The binder covers a patch of bacterial dihydroneopterin aldolase made up of an exposed strand, a short helix bearing a tryptophan, and a loop rich in small residues.

Target sequence: MADSVFIEGLVVETVVGVYDWEREVTQSLVIDLEMAWDNRVPGHSDDVADALDYATVSGRVETCLKALRPKLLERGAEVLAGILQQEFGVTWLRLTIRKPGAVPGAKAVGVHIERGAR

Starting minibinder, 75 residues: GRWIYVVLYKEPDRIDAIVIGENGFAFWYEYDPDTQRISPDPFSYSPPLDAKVVLSPEQQARLDAGKPVFLKVEV

This is the structural model for those sequences.
């Protein structure tokens, strides 16, 4: 199945990075997330209980990264993927974490991961 | 005015100025100690900024020692 629920451009402010000064400030990250989900069920029922609740997912992404305070974007992505699979029953996901401005000659730098099976 | 948060950090061949805006996005600029100004590389994607930052003698000594200097600057 190719159905999914997505979140695009979610901004999360947290401590991130390996520099000593980075451990003392918060910075905004931009998250894109796509999660496999059978949308036919909520599409027929019109019942939010059948849907993947993207508002709840967004909040969990935020609390995860704020608590984790990752040094590496790779670490943040890996932990998030595990939470989404374990806590939301997501069988497949694609996740991008961007750090705009970290390289002046690039619009953004970041990591992209894909986990699970569709 | 608005306030920006600036981190100055000495590299071997330049002084980085990391500017964190009210929305939390951090952009990397360069600090020129001769002019005491922060400005972007003309080919960078960093938002335009031209700001005067004058360091106290204590702040300058900290920077020369390779330690970060944290500033709040009104622009």
């Amino acid at each position: 199945m190719a159905d999914s629920v997505f979140i695009e451009g979610l901004v999360v402010e947290t401590v991130v990075g390996v520099y000593d000064w980075e451990r003392e400030v918060t910075q905004s990250l931009v998250i894109d997330l796509e999660m496999a989900w059978d949308n036919r069920v909520p599409g027929h029922s019109d019942d939010v209980a059948d849907a993947l609740d993207y508002a709840t997912v967004s909040g969990r992404v935020e609390t995860c990264l704020k608590a984790l305070r990752p040094k590496l974007l790779e670490r943040g992505a890996e932990v998030l993927a595990g939470i989404l699979q374990q806590e939301f029953g997501v069988t497949w996901l694609r996740l991008t974490i961007r750090k705009p401005g970290a390289v002046p000659g690039a619009k953004a730098v970041g990591v992209h991961i894909e986990r699970g099976a569709r | 005015g608005r306030w920006i948060y600036v981190v100055l950090y000495k590299e071997p061949d330049r002084i980085d100025a990391i500017v964190i805006g009210e929305n939390g996005f951090a952009f990397w600029y360069e600090y020129d100690p001769d002019t005491q100004r922060i400005s972007p590389d003309p080919f960078s994607y960093s938002p335009p900024l031209d700001a005067k930052v004058v360091l106290s003698p204590e702040q300058q000594a900290r920077l020369d020692a390779g330690k970060p200097v944290f500033l709040k600057v009104e622009v």

All structures and outcomes here are computed, so better and worse refer to predictions rather than measured affinities. Mutations are always in the binder, and each mutant is built on and compared with the current lead, initially the starting design.

## Mutant 1: E11V and I20M

What happens when E11V removes a charge from strand 1 and I20M puts a flexible side chain on strand 2?

Prediction: The mutant binds far worse in the model. Binder I20 originally rests against target V25, while E11 only grazes target Y19. The mutant cannot be placed reliably, and the two effects cannot be separated.

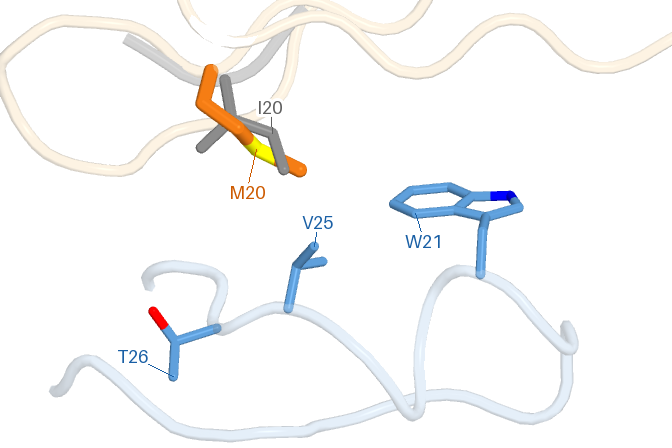
I20M beside target W21, V25 and T26, with the old side chain gray, the new one orange and target residues blue. These views use one predicted model apiece and draw its polar contacts as dashes; only those that persist from model to model count as bonds in the text.

## Mutant 2: I18W

How does a much larger side chain, I18W, fare on strand 2?

Prediction: Computed affinity falls. The isoleucine lies against target W21, and with tryptophan no dependable binding pose emerges. The double ring may be too bulky for that space.

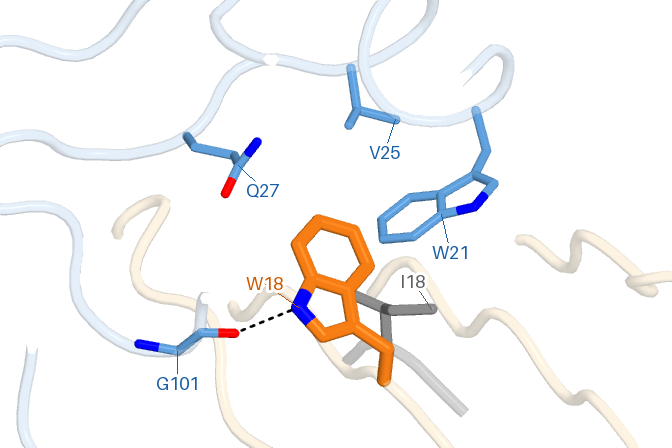
I18W with target W21, V25, Q27 and G101.

## Mutant 3: G24S and Y45W

What follows from G24S in strand 3 and Y45W in a loop?

Prediction: Binding is expected to be worse, and the pose becomes uncertain. In the current lead, G24 makes a backbone hydrogen bond with target S28. Binder Y45 makes another with target P104 and lies along G105, A106 and K107. Added bulk could disturb either site.

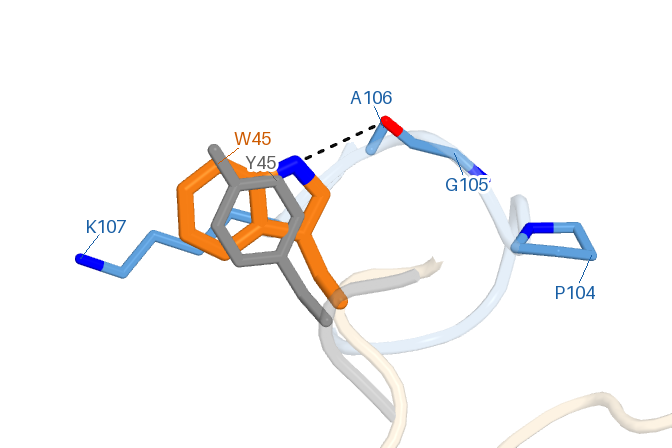
Y45W beside target P104, G105, A106 and K107.

## Mutant 4: Y5T and F43G

What does removing two aromatic rings, through Y5T and F43G, do?

Prediction: Modelled affinity rises, and this becomes the current lead. On strand 1, threonine only brushes target V25, where tyrosine made firm contact. Binder loop position 43 has no lasting contact either way. Binder Y9 also loses target Y19 and W21, and binder W28 loses Y19, so the contacts do not explain the gain.

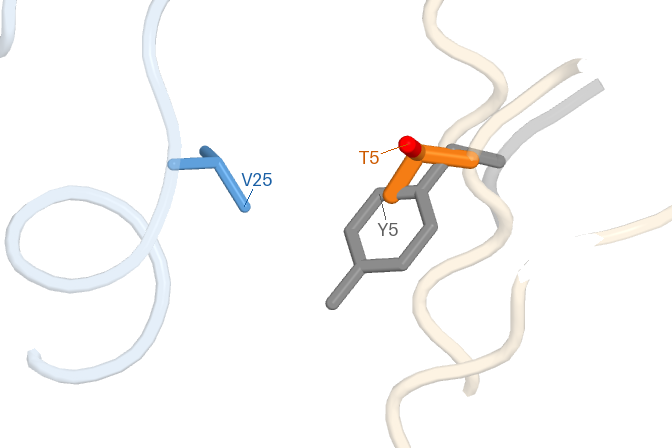
Y5T beside target V25.

## Mutant 5: N23Y, A26N and F27N

How do strand 3 and its preceding loop respond to N23Y, A26N and F27N?

Prediction: Computed affinity falls sharply, with no reliable pose. Beforehand, binder N23 hydrogen-bonds through its backbone to target S28, while A26 and F27 touch target Q27 and G101, respectively. Polar asparagines may suit these close contacts poorly, though N23Y could also be responsible.

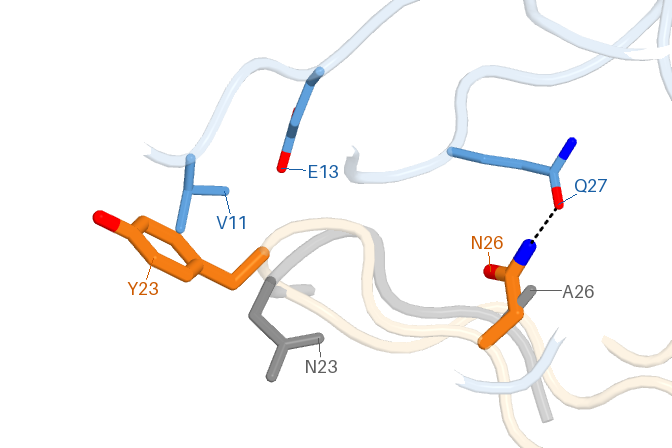
A26N and N23Y with target V11, E13 and Q27.

## Mutant 6: N23Q, G24S and Y45D

What if N23Q and G24S accompany a new negative charge, Y45D?

Prediction: This mutant is expected to bind far worse, and its placement is unresolved. All three original residues form backbone hydrogen bonds, to target S28 or P104. Aspartate also lacks the ring that covers the target loop. Both mutants containing G24S lose ground, but neither isolates it.

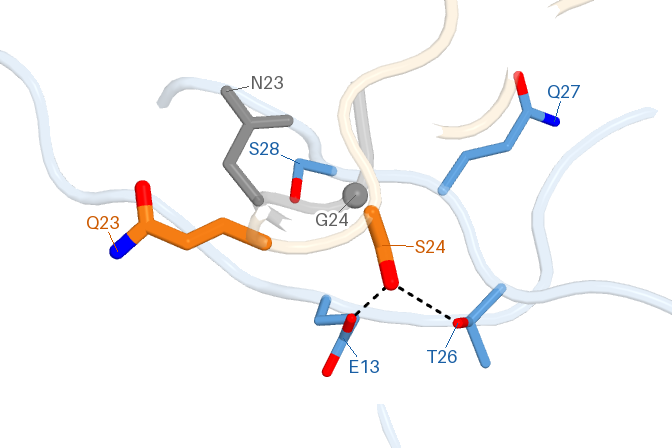
G24S and N23Q with target E13, T26, Q27 and S28.

## Mutant 7: F25W, S44Y and Y45A

What comes of redistributing aromatic bulk with F25W, S44Y and Y45A?

Prediction: Modelled affinity drops steeply. Binder F25 normally nestles among target V11, S28, V30 and P100, while binder S44 and Y45 cover the target loop from P104 to K107. No trustworthy pose remains, perhaps because tryptophan crowds the first site or alanine uncovers the second.

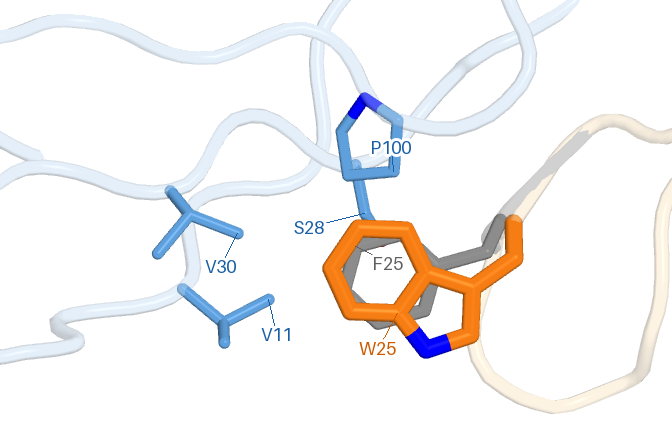
F25W among target V11, S28, V30 and P100.

## Mutant 8: R62K and F70I

What is the effect of R62K in the helix and F70I on strand 6?

Prediction: Computed affinity is about unchanged, and neither mutation is kept. Binder position 62 makes no stable contact in either form. Isoleucine retains the phenylalanine's contacts with target E24 and V25 but loses W21, as does binder W28.

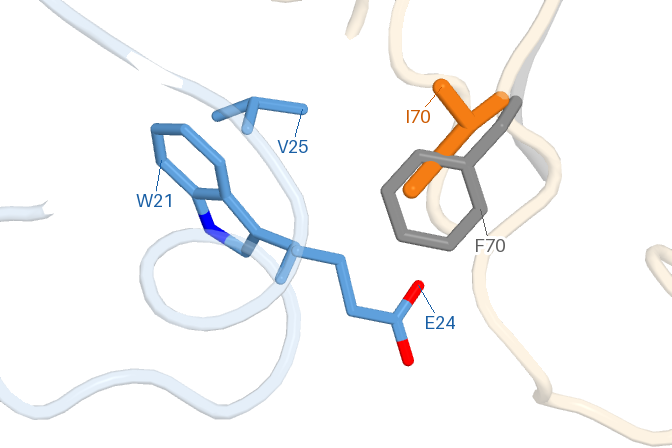
F70I beside target W21, E24 and V25.

## Mutant 9: Y9L

How does Y9L, on strand 1, compare with the current lead?

Prediction: Modelled affinity rises greatly, and Y9L is carried forward. The tyrosine has no persistent contact in this background, whereas leucine settles against target W21, although binder W28 loses its own contact there. A compact, nonpolar side chain probably fits the target's indole ring better than a longer, hydroxyl-tipped one.

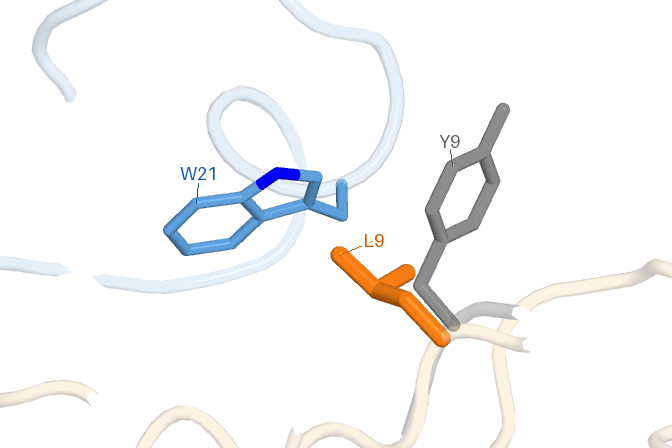
Y9L beside target W21.

## Mutant 10: A26S, D41M and F70I

What happens when A26S and D41M are combined with F70I?

Prediction: The mutant is expected to bind better and becomes the current lead. Serine hydrogen-bonds to target Q27, which alanine simply touched. Nonpolar methionine reaches target P104 from a loop where aspartate had no regular partner, and isoleucine keeps target W21, E24 and V25.

Binder W28 gains a hydrogen bond to the backbone of target G101, while binder F27 loses G101 and binder Y45 loses its backbone bond to P104. F70I made little difference alongside R62K, which hints at the other two mutations, but none is tested alone.

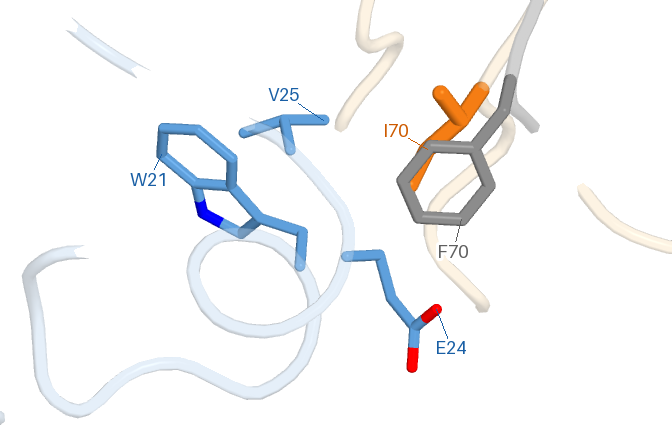
F70I with target W21, E24 and V25.

## Mutant 11: F25H

What does a smaller, polar ring, F25H, do on strand 3?

Prediction: Computed affinity falls a long way. Phenylalanine spans target V11, S28, V30 and P100, but histidine holds only P100. This largely nonpolar patch appears to need a hydrophobic ring.

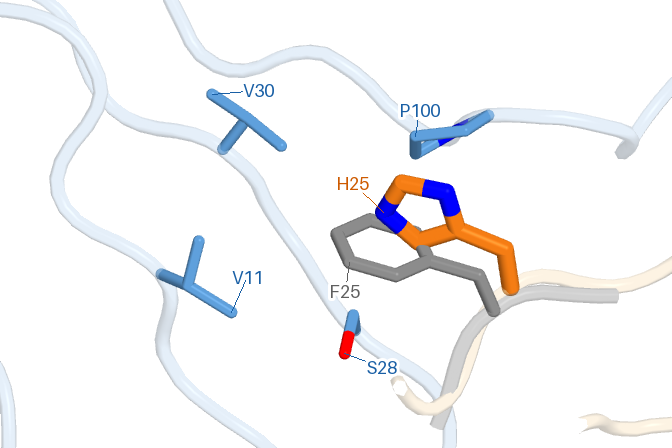
F25H among target V11, S28, V30 and P100.

## Mutant 12: F25I and I70V

What if two side chains shrink but stay nonpolar, through F25I and I70V?

Prediction: Far worse binding is expected. Binder I25 merely skims target S28 and P100, and binder V70 scarcely reaches target W21, E24 and V25. Both sites loosen, suggesting that reach matters as well as hydrophobicity.

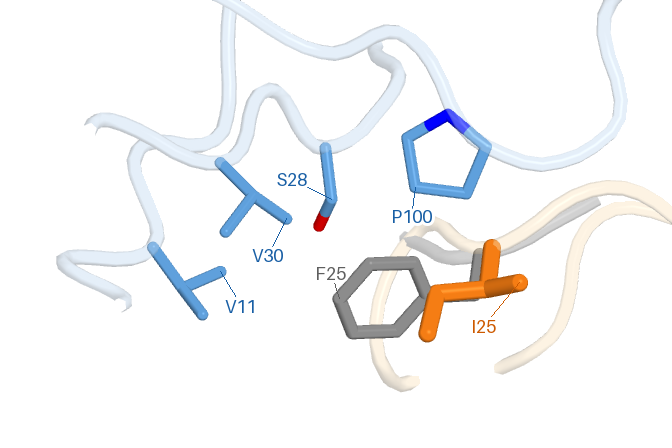
F25I with target V11, S28, V30 and P100.

## Mutant 13: F25H and Y45H

How does a pair of histidines, F25H and Y45H, fare?

Prediction: Modelled affinity falls heavily. Binder H45 keeps the tyrosine's contacts with target G105, A106 and K107 and adds a hydrogen bond to the G105 backbone. Binder H25 again retains only target P100. Since F25H is very costly alone, it could account for the loss.

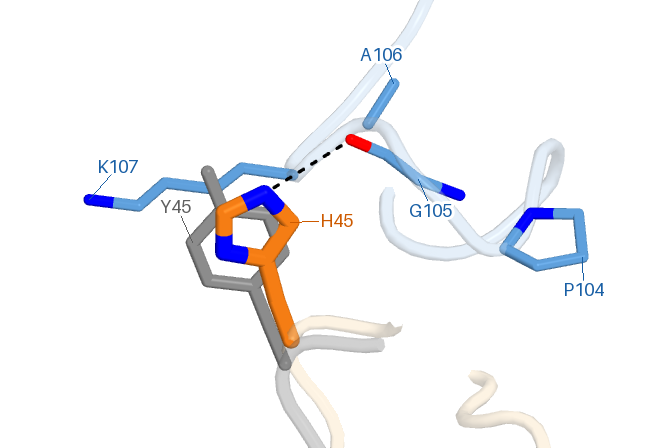
Y45H beside target P104, G105, A106 and K107.

## Mutant 14: F25D

What results when F25D exchanges the ring for a carboxylate?

Prediction: The mutant binds much worse in the model. Aspartate hydrogen-bonds to target S28, but the ring's packing disappears, as does the backbone bond from binder N23 to S28. A new polar bond seems poor compensation for uncovering the target's valines and proline.

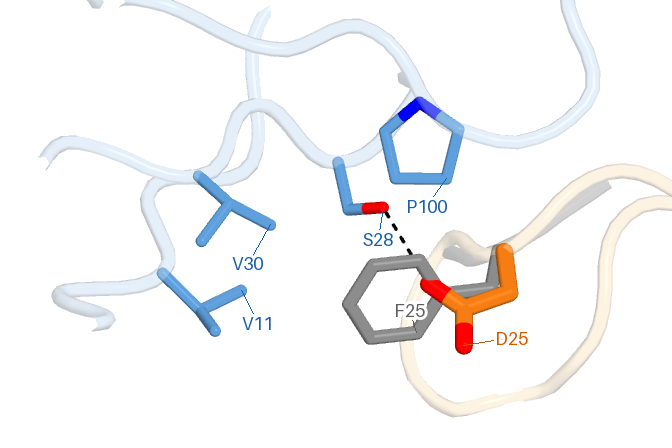
F25D among target V11, S28, V30 and P100.

## Mutant 15: I20L

What does moving a side-chain branch, with I20L, change?

Prediction: There is a large fall in computed affinity. Leucine still meets target V25, but binder S26 loses its hydrogen bond to target Q27. Isoleucine's shape may help position the neighboring strand, although the contacts only partly explain so large an effect.

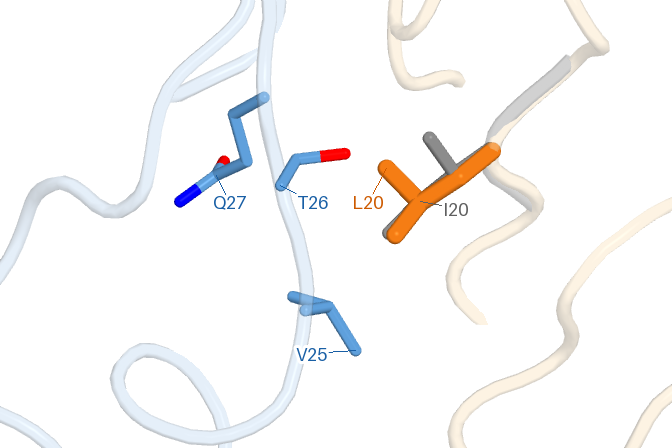
I20L beside target V25, T26 and Q27.

## Mutant 16: G24P and I70R

How do the binder's strands respond to G24P and I70R?

Prediction: Expected binding is far worse, with no convincing pose. Proline restricts the backbone and lacks an amide hydrogen, so it may break the glycine's pairing with target S28. Arginine puts a long, charged side chain where isoleucine meets target W21, E24 and V25. Either could cause the loss.

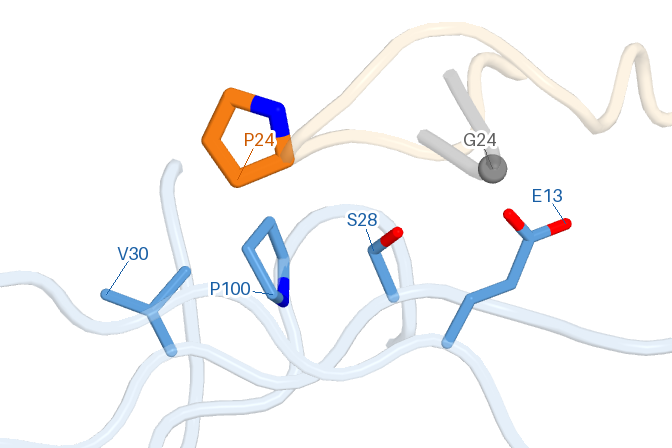
G24P, overlaid on the current lead's pose, with target E13, S28, V30 and P100.

## What this target wants

The best design is mutant 10, which carries Y5T, Y9L, A26S, D41M, F43G and F70I and is predicted to bind far better than the start.

Final sequence: GRWITVVLLKEPDRIDAIVIGENGFSFWYEYDPDTQRISPMPGSYSPPLDAKVVLSPEQQARLDAGKPVILKVEV

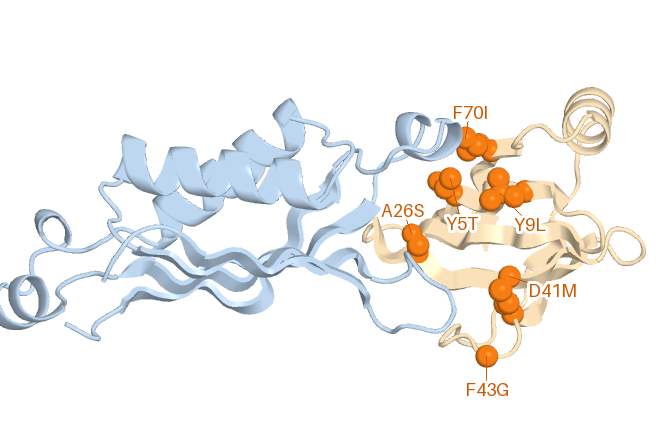
The whole final complex, with the target pale blue, the binder pale orange and side chains that differ from the start as orange spheres.

The predictions favor a binder strand paired with target S28 through the backbones of N23 and G24. Next to these, binder position 25 needs phenylalanine to span target V11, V30 and P100. Histidine and aspartate each sharply lower predicted affinity there, as do combinations containing isoleucine or tryptophan. A small serine at binder position 26 can hydrogen-bond to target Q27.

Around target W21 and V25, the predictions favor compact nonpolar side chains: binder V7, L9, I18, I20, P68 and I70, with the clearest evidence for leucine at 9 and isoleucine at 18 and 20. Binder W28, M41, S44 and Y45 cover the target loop from G101 to K107, though their individual contributions are untested. The modelled results argue against tryptophan at binder position 18, leucine at 20 and, less certainly, any replacement of G24. They also argue against trading the hydrophobic packing of F25 for a hydrogen bond.